The target is a polymorphic toxin type 50 domain-containing protein from Bacillota, possibly just one domain of it. The binder is a nanobody directed at a site made of a helix, neighboring strands and their loops.

Target sequence: MLTGDADKLLDEFAATGTKVSEYKERVDFGQCIGKFYNIKTGLYEETTMGMITYGKNGAHIIPSNPNVY

Starting nanobody: DVQLVESGGGLVQPGGSLRLSCAYSGSTYRLRIVDWYRQAPGKERELVAGILLAAPGKADSTNYADSVKGRFTISRDSAKNTVYLQMNSLKPEDTAVYYCNAKAFTSSERYDYWGQGTQVTVSS

Predicted starting complex, target first:
């Protein structure tokens, strides 16, 4: 669940990450951007990591598990 | 608006090389992706190569269609606002109109910009 202004995060951090797949990058935003669902704990947990996907409906930030490389 | 100017197409023999250029200008601050597509007569347009334009100090990320891997290289000169497609070991099946496509992004929208296309013909 993303918290904050997505356009401001994209303006600062887009294209700064590591390519994960075609039109997808993993970014450490260096600040809490929201929560991810940890399937092992069953809880929503805070993260600074996000996945940016580039698609026909814009660039989307998905808060991601910080312990998955 | 974003303007794209393509160049570098032409006639070349099998095994030869060409370098296509796509110069972009205008409101480019949200451009994140530049792709090369191609369309041969009677075929659907297909993605050839793409580049994710990295922030200063970071390496651009690239991707390629299987049919061109190892032969084509996409690259960028950020000082010139130009993306290149280096095409080596050209084959007759590479004959097509090649189109540059630039994509800009907000959190809710994608904006596509297209060049006019440049013809590449590989023939003996």
């Amino acid at each position: 669940m993303l918290t904050g202004d997505a356009d401001k995060l994209l303006d600062e951090f887009a294209a700064t990450g590591t390519k994960v797949s075609e039109y997808k990058e993993r970014v450490d935003f260096g600040q809490c951007i929201g929560k991810f669902y940890n399937i092992k704990t069953g809880l929503y947990e805070e993260t600074t990591m996000g996945m940016i996907t580039y698609g026909k409906n814009g660039a989307h930030i998905i808060p991601s598990n910080p312990n998955v490389y | 608006d974003v303007q794209l100017v393509e160049s570098g197409g032409g006639l070349v023999q099998p095994g030869g090389s060409l370098r296509l250029s796509c110069a972009y200008s205008g409101s480019t601050y949200r451009l994140r992706i530049v792709d090369w597509y191609r369309q041969a007569p009677g075929k659907e347009r297909e993605l050839v190569a793409g580049i994710l334009l990295a922030a200063p100090g970071k390496a651009d990320s690239t991707n390629y269609a299987d049919s061109v891997k190892g032969r084509f290289t996409i690259s960028r000169d950020s000082a010139k606002n130009t993306v290149y497609l280096q095409m080596n070991s050209l084959k007759p099946e590479d004959t097509a109109v090649y189109y540059c496509n630039a994509k800009a992004f907000t959190s809710s929208e994608r904006y596509d910009y297209w060049g006019q296309g440049t013809q590449v013909t590989v023939s003996s």

All structures and binding outcomes here come from computation rather than measurement. Numbering runs sequentially along each chain and follows no antibody scheme.

The site includes target helix residues A6, D7, L10 and D11, the stretch from A14 to K19, E22, Y23, E25, and the segment from Y54 to H60. Initially, CDR1 lies against target D11, A14, Y23 and Y54, and CDR2 against A15 and Y54. CDR3 follows the target's Y54 to H60 segment and reaches the helix, while the framework meets target K19 and E22. Every mutation is in the binder. Each variant is built on and compared with the reference, the best design up to that point.

L31I, in CDR1, ranks about level with the starting design. Neither isomer keeps a steady contact with the target, which probably explains the tolerance. A hydrogen bond from binder N63 to target E22 disappears at no evident cost.

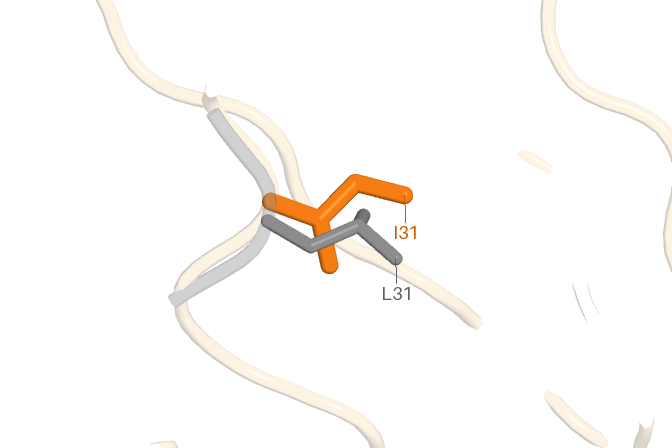
L31I, with no target residue near enough to draw; close-ups show the old side chain in gray, the new in orange and target residues in blue. Each close-up shows one of several predicted models, with close polar atoms joined by dashes; the description keeps to bonds found in a majority of the models.

S108D, in CDR3, is predicted to be harmless but no help. Serine and aspartate both only graze target N57 and G58, so the added charge appears to have no partner.

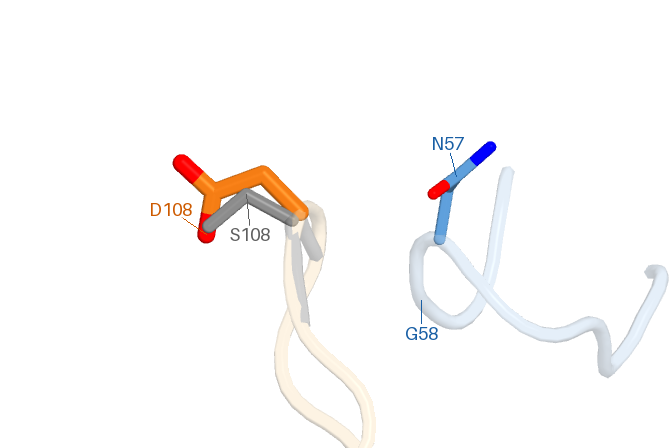
S108D beside target N57 and G58.

L52M, in CDR2, is computed to be favorable and becomes the reference. Leucine rests against target Y54, while the longer, more flexible methionine reaches Y23 as well, plausibly covering more aromatic surface. Binder K58 also settles against target T16, although binder I33 leaves target Y54 and binder N63 loses its bond to E22.

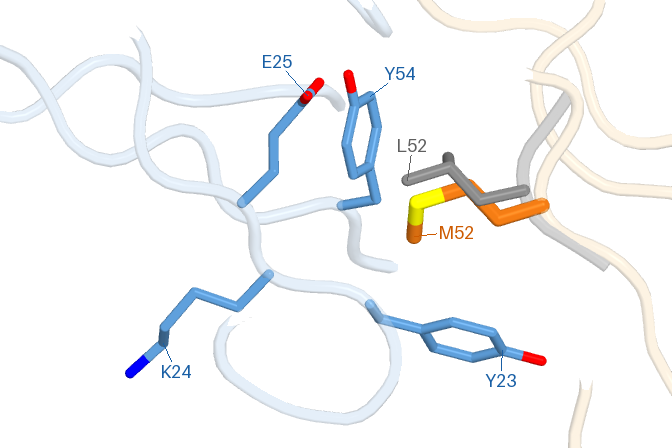
L52M with target Y23, K24, E25 and Y54.

M52F+E109S ranks higher again and is carried forward. Phenylalanine keeps target Y54 and exchanges Y23 for A15 and K19. Binder R32 gains target A15, and N63 recovers its bond to target E22. In CDR3, residue 109 merely brushes target N57 and G58 before and after. A broad ring on this largely nonpolar patch is an appealing explanation, but neither mutation is tested alone.

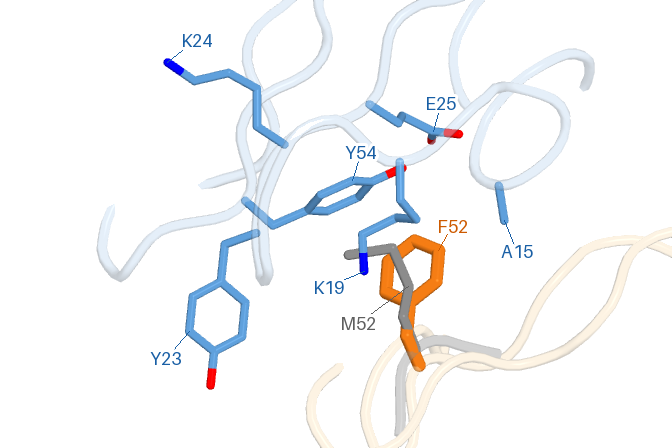
M52F with target A15, K19, Y23, E25 and Y54.

F52I+S107P is much less likely to bind, by the model. Isoleucine gives up target A15, K19 and Y54 and lies against E22 and Y23 instead. In CDR3, proline sits against the target helix and gains a backbone bond to H60, but lacks the amide hydrogen and hydroxyl available to serine, and the hydrogen bonds to target D7 vanish. Either mutation could be responsible, and a new salt bridge from binder R30 to D7 does not rescue the pair.

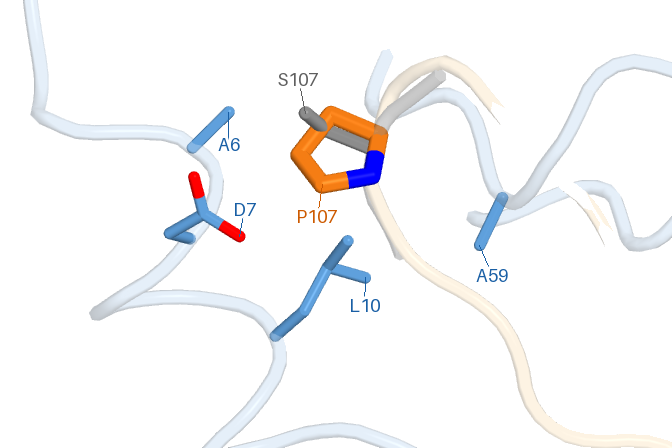
S107P with target A6, D7, L10 and A59.

F105L, in CDR3, ranks lower than the reference. Phenylalanine lies across target Y54, G55, G58 and A59, and leucine keeps these except G55. Glycines leave the backbone exposed, and a flat ring probably covers such a surface better than a smaller, branched side chain.

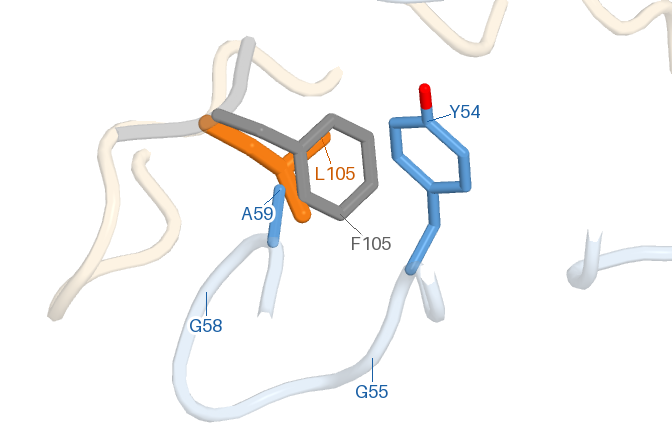
F105L with target Y54, G55, G58 and A59.

I33D+A54Y leaves the ranking essentially unchanged and is not kept. In CDR1, aspartate touches target Y23 as isoleucine does. In CDR2, alanine hardly reaches target A15, whereas tyrosine lies against A15, K19 and E25. Meanwhile binder F52 shifts from target A15 and K19 to Y23, and binder R32 leaves target Y54. Gains and losses may cancel, but the two mutations cannot be judged separately.

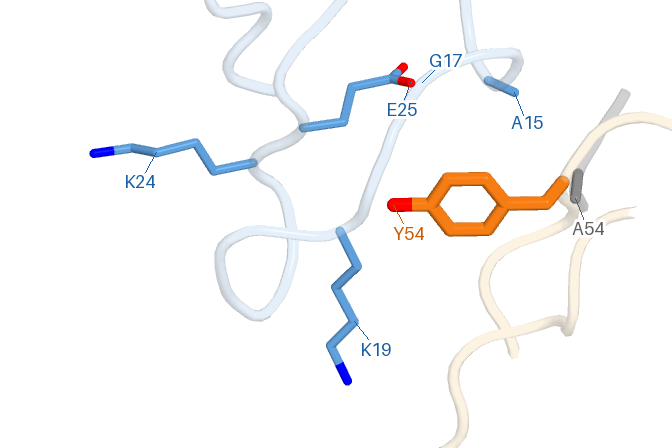
A54Y with target A15, G17, K19 and E25.

F105L+T106N is predicted to be very harmful. Leucine again misses target G55, while asparagine preserves threonine's backbone hydrogen bond to target A59. Binder R32 abandons target A15 and Y54 for a salt bridge with D11, and binder F52 loses target K19. The drop exceeds that of F105L alone, suggesting an added cost from T106N in this setting, perhaps because the β-branched threonine helps hold the loop's shape.

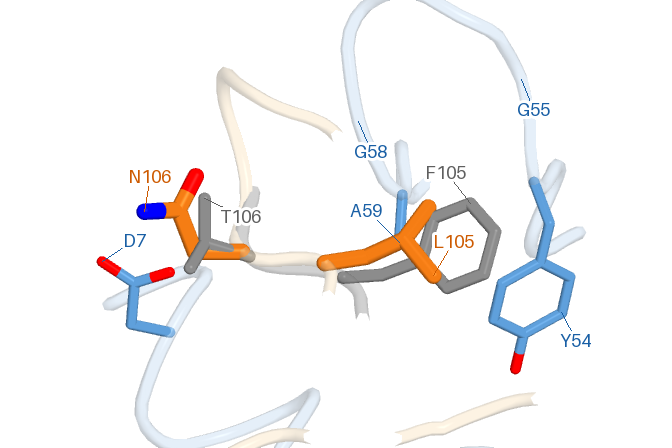
F105L+T106N with target D7, Y54, G55, G58 and A59.

With R32K, in CDR1, the model finds binding about as likely as before. Lysine lies against target A14, A15 and Y54 just as arginine does, so a long, flexible, positive side chain seems sufficient. The reference keeps arginine.

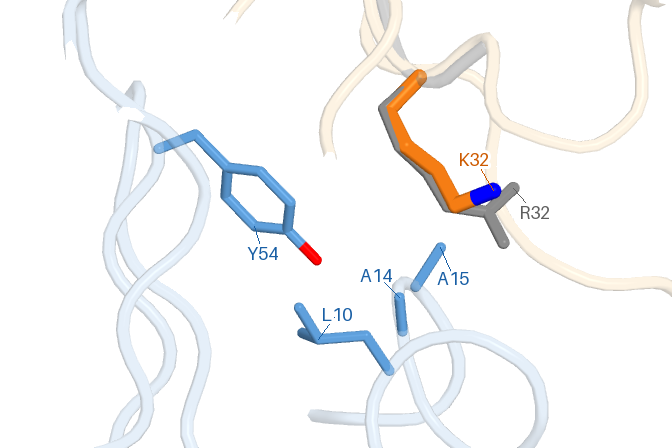
R32K with target L10, A14, A15 and Y54.

A54W is computed to be favorable, and this variant takes over as the reference. Where alanine scarcely meets the target, tryptophan spreads over A15, G17, K19 and E25. Binder K58 also gains a hydrogen bond to the backbone of target G17, though binder F52 loses K19. The indole likely covers unused surface, including the aliphatic parts of lysine and glutamate. Tyrosine reaches much the same patch without a gain, but it is smaller and is only seen together with I33D.

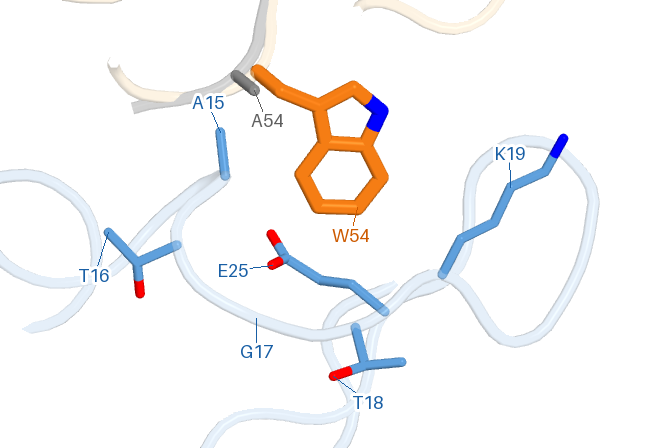
A54W with target A15, T16, G17, T18, K19 and E25.

R110G, in CDR3, is predicted to be harmful. Arginine lies against target K56, whereas glycine offers a backbone hydrogen bond to it, and binder F52 loses target A15. The new bond apparently does not repay the missing side chain, and glycine may also loosen the loop.

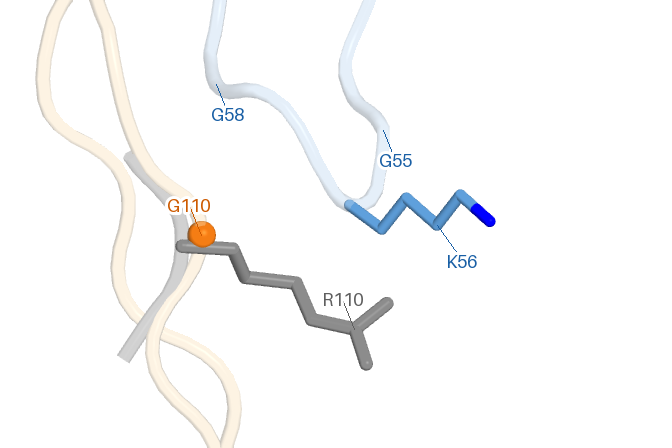
R110G with target G55, K56 and G58.

R32K+A55G ranks alongside the reference, which stays in place. Lysine holds target A15 and Y54 and adds A14. In CDR2, glycine loses alanine's contact with target T16 but retains the backbone hydrogen bond to A15, suggesting that the methyl group is dispensable.

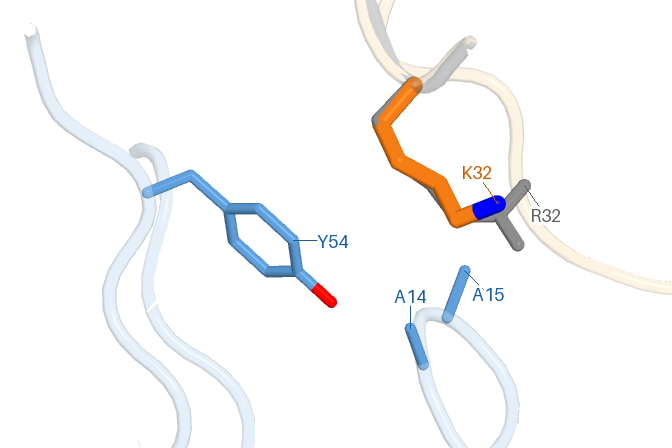
R32K with target A14, A15 and Y54.

Y29S, in CDR1, is computed to be neutral. Tyrosine only skims target D11 and serine makes no lasting contact, so the ring appears to contribute little. A new backbone bond between binder S109 and target N57 brings no evident benefit.

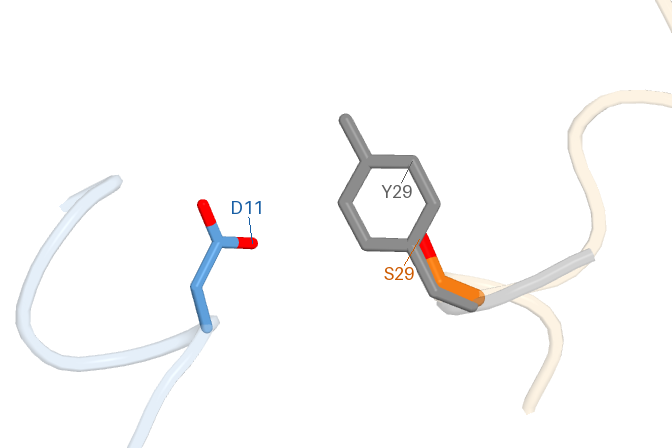
Y29S near target D11.

F105T+S109Y ranks far lower. Threonine retains only target Y54 from the phenylalanine's footprint. Tyrosine at 109 makes much more contact than serine, lying along target G55 to G58 and hydrogen bonding to the G55 backbone. However, CDR1 loses the R30 salt bridge to target D11 and its hold on target Y23 and Y54. Removing the ring at 105 is a plausible cause, given F105L, but the tyrosine may share the blame.

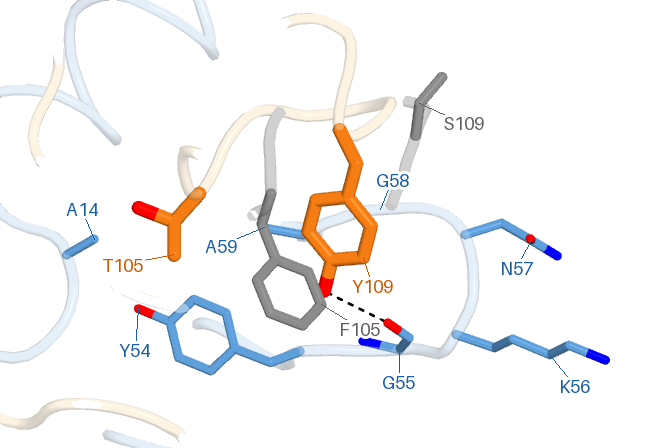
F105T+S109Y with target A14 and Y54 through A59.

S107N makes no appreciable difference to the ranking. Asparagine keeps the contact with target A6 and the backbone bond to D7. It trades serine's side-chain bond to D7 for one to the backbone of target A59, and adds a backbone bond to H60. Rearranging these polar contacts seems to gain nothing.

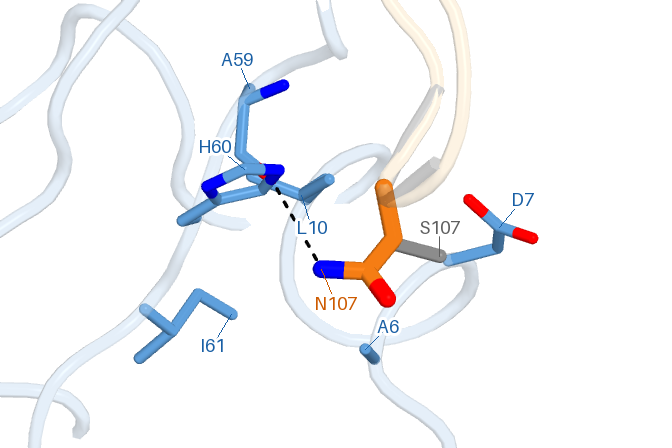
S107N with target A6, D7, L10, A59 and H60.

F52V+A55L is computed to be strongly unfavorable. In this reference, phenylalanine touches target A15, Y23 and Y54, but valine reaches only Y23. Leucine stays against target T16 while losing the backbone bond to A15, and binder K58 loses its bond to target G17. CDR2 seems to lose its seating, whether from too little bulk at 52, too much at 55, or both.

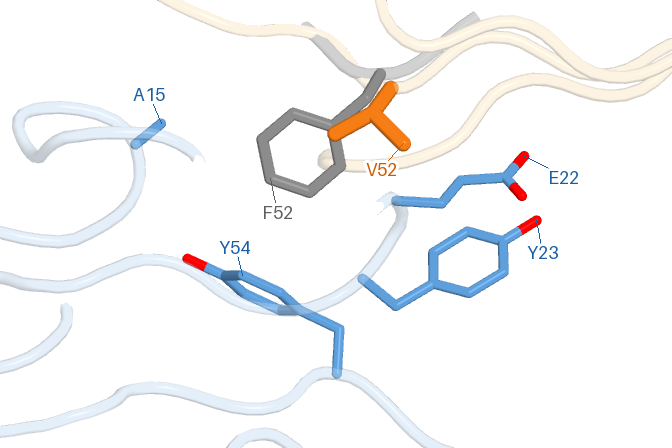
F52V with target A15, E22, Y23 and Y54.

S107A is predicted to be harmless, though it does not displace the reference. Alanine lacks the hydroxyl that bonds to target D7, yet keeps the backbone bond to D7 and the contact with A6. Together with the asparagine and proline variants, this suggests that the backbone matters more here than the side chain.

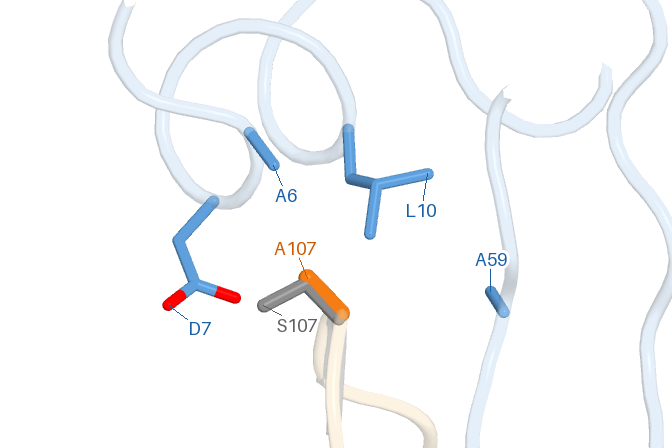
S107A with target A6, D7, L10 and A59.

R32Y is less likely to bind, by the model. Tyrosine touches target A14, A15 and Y54, as the tolerated lysine does, so those contacts do not explain the drop. Binder R30, however, exchanges its salt bridge with target D11 for a hydrogen bond to the A14 backbone. The stiff, neutral ring may disturb CDR1, or the lost positive charge may matter near the acidic helix.

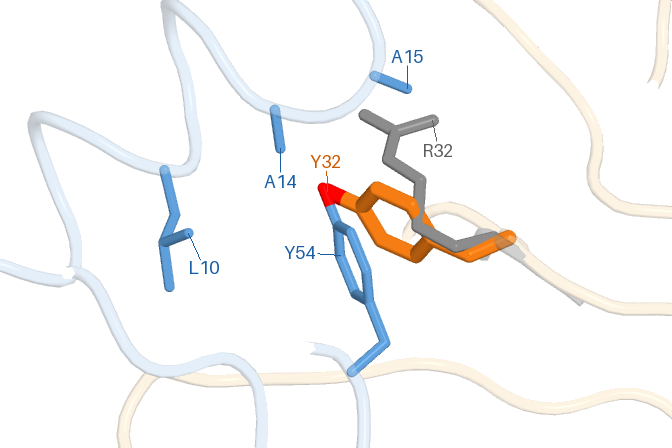
R32Y with target L10, A14, A15 and Y54.

The best design overall is the reference established by A54W, which carries L52F+A54W+E109S relative to the start. It ranks far higher than the starting nanobody, and its interface is predicted with confidence.

Final nanobody: DVQLVESGGGLVQPGGSLRLSCAYSGSTYRLRIVDWYRQAPGKERELVAGIFLWAPGKADSTNYADSVKGRFTISRDSAKNTVYLQMNSLKPEDTAVYYCNAKAFTSSSRYDYWGQGTQVTVSS

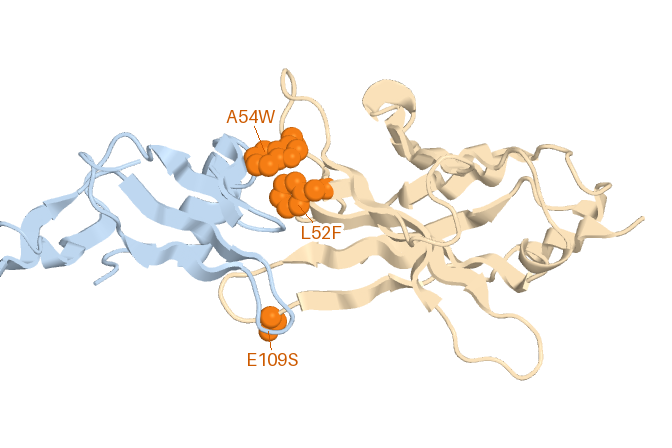
The final complex, with the target in pale blue, the binder in pale orange and side chains that differ from the start as orange spheres.

Against this target, the predictions favor large, flat side chains at three binder positions: phenylalanine at 52 against target A15, Y23 and Y54, tryptophan at 54 over target A15, G17, K19 and E25, and phenylalanine at 105 across target Y54, G55, G58 and A59. Around these, they favor arginine or lysine at binder 32, R30 paired with target D11, and R110 against target K56. The better designs also keep backbone hydrogen bonds from a small residue at binder 55 to target A15, from T106 to target A59, and from binder 107 to target D7, where serine, alanine and asparagine all serve. Binder positions 29, 31 and 108 tolerate the substitutions tried.

The predictions argue against shrinking binder 105, glycine at 110 and tyrosine at 32. Isoleucine or valine at 52, leucine at 55, asparagine at 106, proline at 107 and tyrosine at 109 also warrant caution, although each appears only in a double mutant. An extra hydrogen bond is not in itself a predicted gain, particularly when aromatic packing is given up for it.